The target is a YcxB family protein from Vibrionaceae, possibly a single domain of it.

Target sequence: MKKHLEPTVNESLMRFMIPASGLVVAIYLASSEHLVSALIALIISIYIFRKVKRNLLLRNTGYPSNLANYQNCKSAAIINGWSMVSDVEMVRLEFESSSTLGSWGELITIMFTSNGILINSRPSPLKRASITSLGRNRMNEQKVINMLEKNPYVGKKQK

Starting binder, a 94-residue minibinder: MKKKLIKILNKIQELAKKEILRRYKESKKDAMEAIREQRREAKHHGHDPEEDEYFDRLERRSEEYYEERGEKVEKIIEIMEKFFKILKKVVKKL

The predicted pose of the binder on its target:
Amino acid sequence: MKKHLEPTVNESLMRFMIPASGLVVAIYLASSEHLVSALIALIISIYIFRKVKRNLLLRNTGYPSNLANYQNCKSAAIINGWSMVSDVEMVRLEFESSSTLGSWGELITIMFTSNGILINSRPSPLKRASITSLGRNRMNEQKVINMLEKNPYVGKKQK
Amino acid sequence: MKKKLIKILNKIQELAKKEILRRYKESKKDAMEAIREQRREAKHHGHDPEEDEYFDRLERRSEEYYEERGEKVEKIIEIMEKFFKILKKVVKKL
């Protein structure tokens, strides 16, 4: 079963409000006989609607939710130079990566659940609405997973 | 045409509200269940009153966090309702 994060204000803007506006624009353009422009507006609206949902998808790391792994996730953030956004012990960690030329930074969310540690990295919604980070999201998630893997005394069977 | 578009916008608005609330509720449920499972696992190694206090603090902090998240979720829904009201008003002028 796929799990998704609850959206922030900016993500709700991108997920629901902008595509709804795009639909209205597409209908207006079609009624004004600008059919190519109407189709483009519709395609963009559908793309944004689906892309933002995918950006909220939680990935299961396969590692158990224990104190050692919680500390390892914090260590991963320190090594990667990420800023602490939120730390609710044994529940949820959030970090923000730095801005680059291709990205305004990513928000990395780590959730500690009874089914294991879930992770998401997505274009940071804290400052701007954005839909892409040019592949950095998967890289950020893997950096945390690699840190969890490097600590063998906290293996997957400790659930 | 305008009536059909307004119906579609109403449906999107309802979908958005349901999706946001459902995901909030699922996140809170998963967090609280995780703390309870950790407490059960700790008790298998013997009862320790200091560990019970630790898990009580974790539960309290998690409840506080999700109360704050709940307030933000309500605000998001209010913003969306205002936005869709304006958008439907624009549609009626077209």

The site spanned the target's N-terminal loop (Lys3 to Thr8), a largely hydrophobic helical stretch (Val9 to Tyr28), and strands and loops around Val88 to Arg92 and Met111 to Ser114. The binder met it with two helices. All structures and binding outcomes here were computed, with no affinity measurements behind them.

## Candidate 1

E19W, I20F, I35W and E41Y altered the binder's first helix. Glu19 had formed a salt bridge with target Arg15, Ile20 lay against target Pro7 and Phe16, Ile35 touched target Val91, and Glu41 had no steady partner.

The result was a poorer predicted binder and was dropped. All four aromatics found contacts, but these may not have repaid the lost salt bridge.

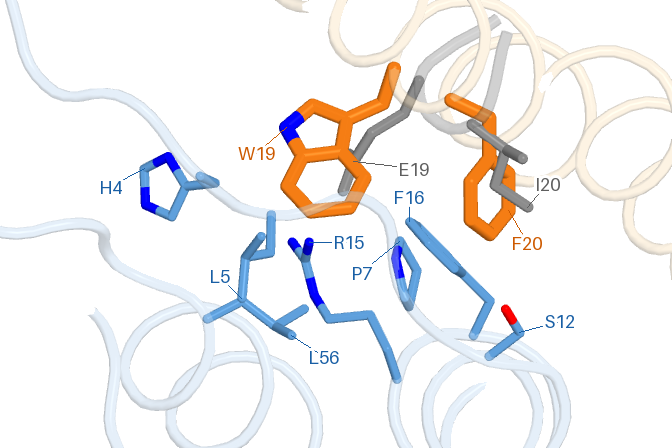
E19W and I20F near target Pro7, Arg15 and Phe16, with old side chains gray, new ones orange and target residues blue. These views use one predicted model apiece and draw its polar contacts as dashes; only those that persist from model to model count as bonds in the text.

## Candidate 2

S27K replaced a serine hydrogen-bonded to target Glu6, and M80L a methionine resting on target Phe16 and Met17.

Predicted binding was essentially unchanged, so the starting design remained the current lead. Lys27 bonded to the backbone of target His4 and reached target Leu58 and Met111, while Leu80 only grazed Met17. Gain and loss may have cancelled.

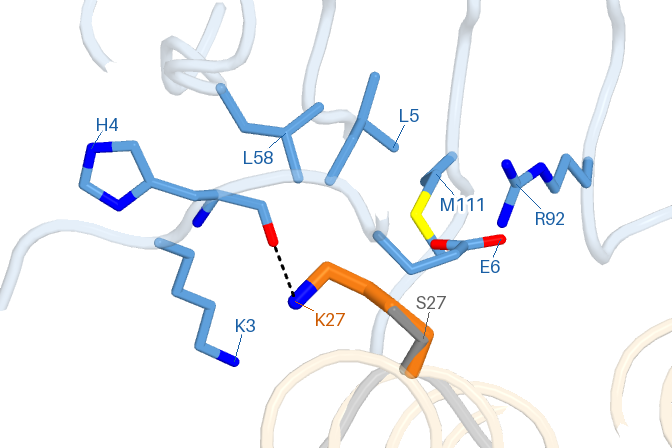
S27K beside target His4, Glu6, Leu58 and Met111.

## Candidate 3

I35S, E41D, L58I and R61M came together. Ile35 had touched target Val91, and Leu58 target Glu89 and Met90. Arg61 had contacted target Val88 and the Asp87 backbone, while Glu41 was unengaged.

The calculation showed no preference, and the current lead stood. Contacts thinned at positions 35, 58 and 61, but binder Arg57 paired with target Glu89 and binder Tyr66 bonded to target Arg92, perhaps compensating.

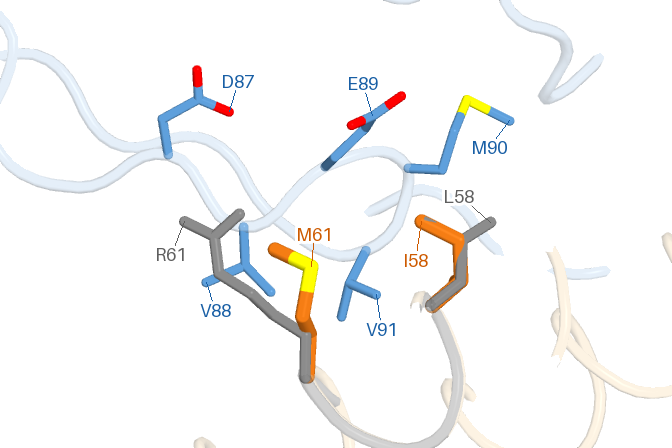
L58I and R61M facing target Asp87 through Val91.

## Candidate 4

Y54W and L58V changed residues touching target Glu89, which Tyr54 hydrogen-bonded. L87V and L94G shortened leucines lying on the target helix, the first on Ala20, Ser21 and Val24, the second on Tyr28.

The modelled interface deteriorated, and none was kept. Trp54 moved onto target Met90, both valines barely reached the target, and Gly94 lost contact. Reduced hydrophobic packing was a plausible cause.

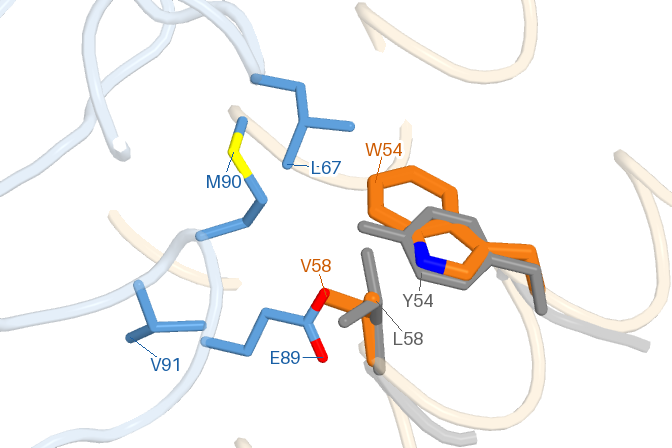
Y54W and L58V near target Glu89, Met90 and Val91.

## Candidate 5

Y54H and L94W revisited the binder's hydrogen bond to target Glu89 and its contact with target Tyr28.

This was expected to bind about as well as the current lead, which stayed. His54 scarcely met Glu89, while the broad Trp94 ring covered target Val24 and Tyr28, possibly offsetting that loss.

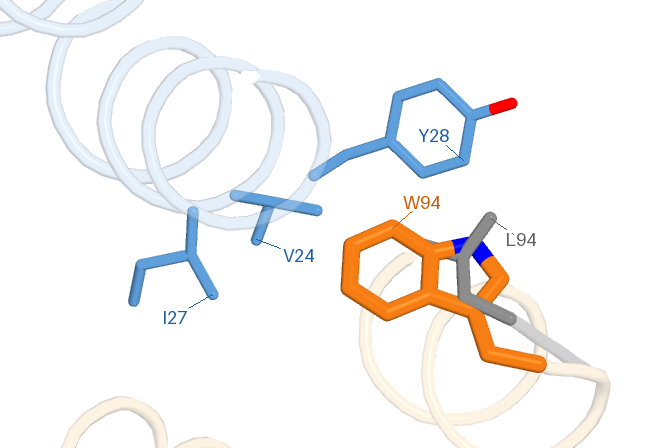
L94W by target Val24, Ile27 and Tyr28.

## Candidate 6

Q38N shortened a glutamine that brushed target Ser65 and Met90. Y65F removed the hydroxyl from a tyrosine that lay on target Val88 and Arg92 and hydrogen-bonded the latter.

The prediction hardly moved, and neither was adopted. Asn38 bonded to the target's Ser65 backbone, and Phe65 retained the ring's packing, suggesting that the hydroxyl was dispensable.

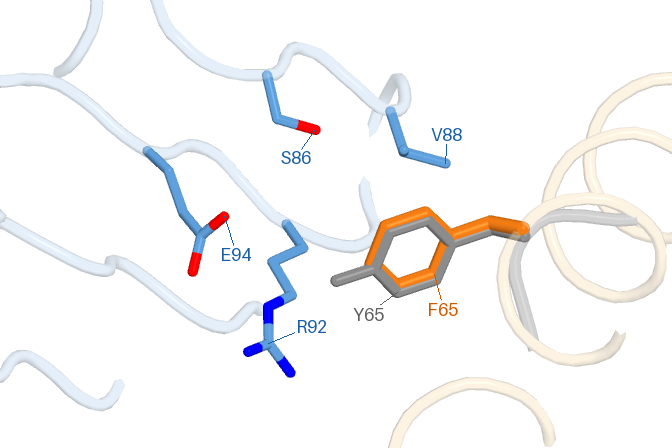
Y65F next to target Val88 and Arg92.

## Candidate 7

D30V removed a salt bridge to target Lys3, and Q38L replaced a marginal contact. R61I changed the arginine at target Asp87 and Val88, and L87I the leucine on target Ala20, Ser21 and Val24.

The calculation disfavored the set, which was discarded. Val30 and Leu38 found target Thr113 and Met90, but two polar links vanished and Ile87 missed Ala20. As in candidate 4, a beta-branched residue at 87 seemed to fit the target helix less well.

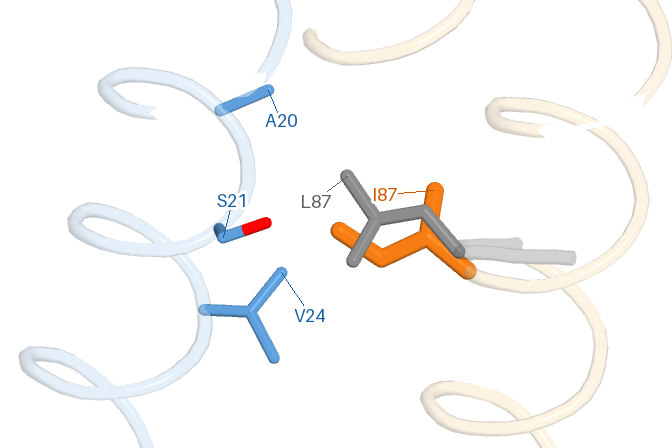
L87I opposite target Ala20, Ser21 and Val24.

## Candidate 8

L5R, L9E, L15H and F84E put charged or polar groups into the binder. Leu5 had rested on target Leu23, Val24 and Ile27, Leu9 on Val24, and Phe84 on Ala20. Leu15 just grazed target Phe49.

This was a far poorer predicted binder and was rejected. No reliable pose emerged, so new contacts could not be assigned. Burying charges against a hydrophobic helix would likely be costly.

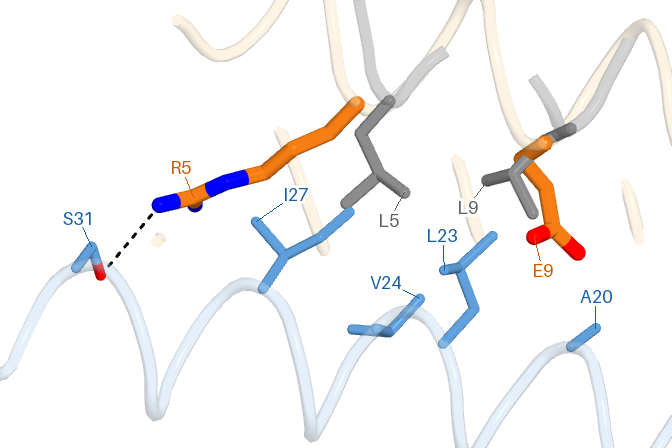
L5R and L9E with target Ala20, Leu23, Val24 and Ile27.

## Candidate 9

L5M changed the leucine on the target helix. E19R, S27L and Y54N replaced the polar partners of target Arg15, Glu6 and Glu89, respectively.

Together they were predicted to diminish binding, leaving the current lead in place. Met5 kept only target Ile27, Leu27 traded its hydrogen bond for packing, and Asn54 disengaged. Arg19 sat near target Arg15 and Lys53, probably turning attraction into repulsion.

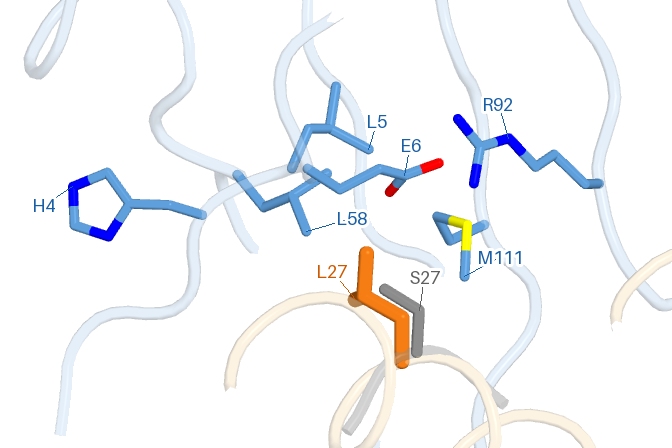
S27L near target Leu5, Glu6 and Met111.

## Candidate 10

S27H and Y65R replaced the binder's hydrogen-bond partners for target Glu6 and Arg92.

The modelled interface deteriorated sharply, and both were dropped. His27 bonded to the target's His4 backbone instead of Glu6. Arg65 kept target Val88 but left Arg92, perhaps repelled by its like charge. The contacts did not fully explain so large a fall.

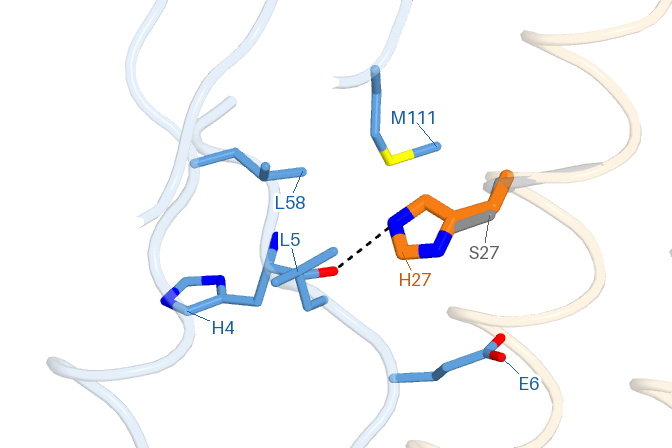
S27H beside target His4, Leu5 and Glu6.

## Candidate 11

R23Y replaced an arginine that lay along target His4, Leu5 and Glu6, hydrogen-bonded His4, and sat close to target Lys53. Y65F again altered the tyrosine on target Val88 and Arg92.

The pair was predicted to boost binding and became the current lead. Both rings kept the earlier packing without the hydrogen bonds, and binder Arg61 paired with target Glu89. Removing a positive charge near Lys53 plausibly helped. Candidate 6 hinted that Y65F contributed little, though neither substitution was tested alone.

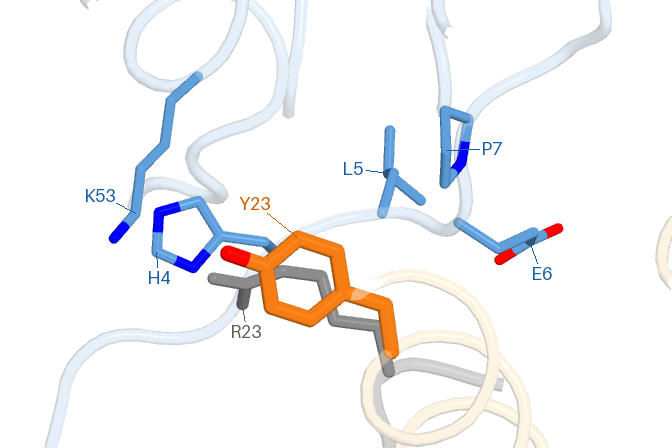
R23Y along target His4 through Pro7, with Lys53.

## Candidate 12

I20H, S27N, A31V and R69L followed. In the current lead, Ile20 touched target Pro7 and Phe16, Ser27 bonded to target Arg92, and Ala31 barely reached target Val91. Arg69 paired with target Glu6 and Glu94 but lay near Arg92.

The calculation favored this candidate, and all four were carried forward. His20 kept its packing and added a hydrogen bond to target Ser12. Asn27 bonded to both target Glu6 and the His4 backbone, which no other residue tried there did. Val31 settled on target Val91, while Leu69 still touched Glu6, shedding the salt bridges and the like-charge encounter. Any of these could have contributed.

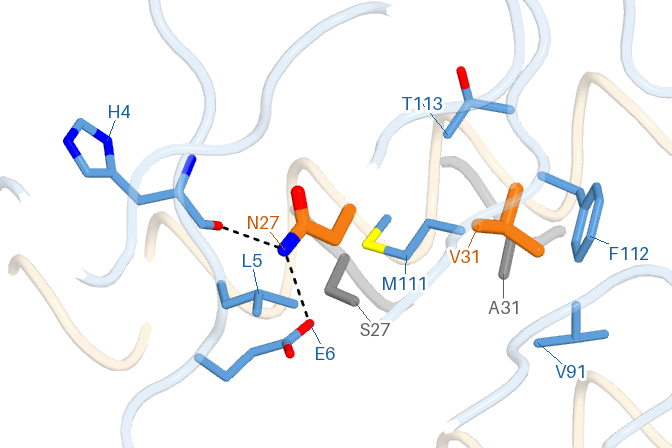
S27N and A31V among target His4, Glu6, Val91 and Met111.

## Candidate 13

E19R and Y54S changed the partners of target Arg15 and Glu89. A34P altered an alanine on target Thr113 and Ser114, and F83L a phenylalanine on target Met17.

This was expected to be a weaker binder and was set aside. Leu83 held Met17, but the salt bridge at 19 and hydrogen bond at 54 disappeared. Pro34 kept only Ser114 and may also have strained the binder helix.

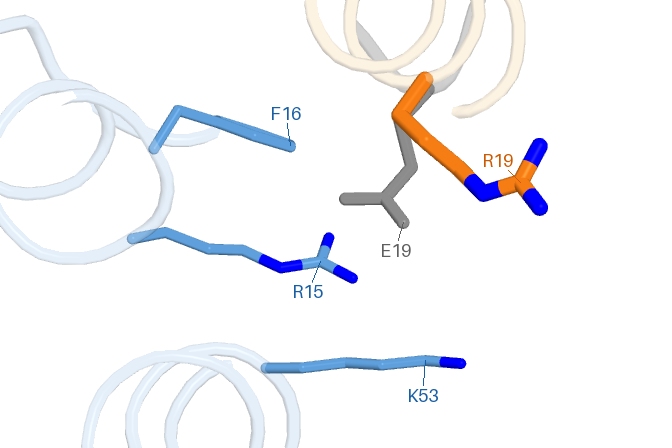
E19R near target Arg15, Phe16 and Lys53.

## Candidate 14

D30N neutralized an aspartate contacting target Lys3, Thr113 and Ser114. I79L, F84W and L94Y changed residues at target Val9 (a faint contact), Ala20 and Tyr28, respectively.

Predicted binding stayed about level, and the current lead was retained. Asn30 lost the salt bridge but kept its backbone hydrogen bond to Ser114. Leu79 remained marginal and Tyr94 disengaged, while Trp84 extended onto target Phe16, perhaps balancing the losses.

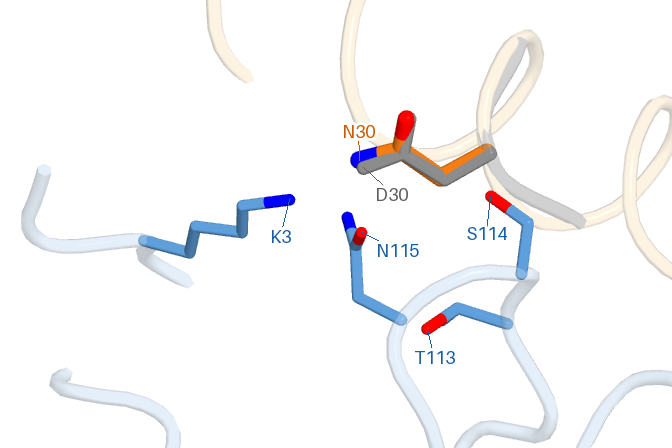
D30N by target Lys3, Thr113 and Ser114.

## Candidate 15

E33L replaced a glutamate touching target Ser114, and L58F the leucine on target Glu89 and Met90.

The modelled interface was comparable, and neither was kept. Leu33 still touched Ser114, while Phe58 shifted onto target Met90 and Val91 and binder Tyr54 lost its hydrogen bond. Contacts seemed to be rearranged without net benefit.

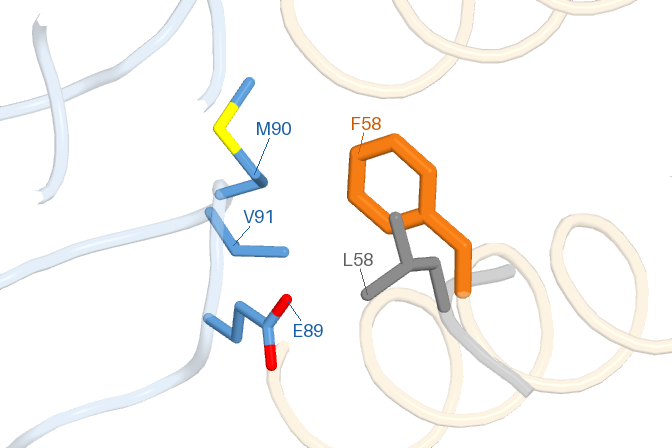
L58F alongside target Glu89, Met90 and Val91.

## Final design

Candidate 12 was the best overall, carrying I20H, R23Y, S27N, A31V, Y65F and R69L. It was a far better predicted binder than the start, with a confidently modelled interface.

Final sequence: MKKKLIKILNKIQELAKKEHLRYYKENKKDVMEAIREQRREAKHHGHDPEEDEYFDRLERRSEEFYEELGEKVEKIIEIMEKFFKILKKVVKKL

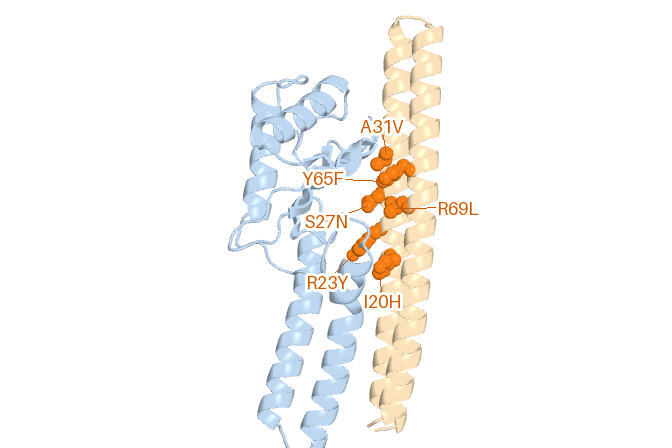
The whole final complex, with the target pale blue, the binder pale orange and side chains differing from the start as orange spheres.

## What the target wants

Substitutions came in groups, so preferences at single positions remained inferences. The predictions favored hydrophobic residues at binder positions 5, 9, 80, 83, 84 and 87 against the target helix from Phe16 to Ile27, with leucine preferred at 87. Charges on this face appeared in a strongly disfavored design.

Near the target's N-terminus, they favored uncharged binder side chains: histidine at 20 for Ser12, tyrosine at 23 along the loop, and asparagine at 27 and leucine at 69 by Glu6. Valine at 31 and phenylalanine at 65 suited target Val91 and Val88. Binder Glu19 looked worth keeping opposite target Arg15, since every candidate replacing it was a poorer predicted binder. Positions 58 and 94 seemed more tolerant of large hydrophobic residues.

The predictions argued against positive charge near target Arg15, Lys53 or Arg92, against shrinking the binder's packing leucines, and possibly against proline at binder position 34.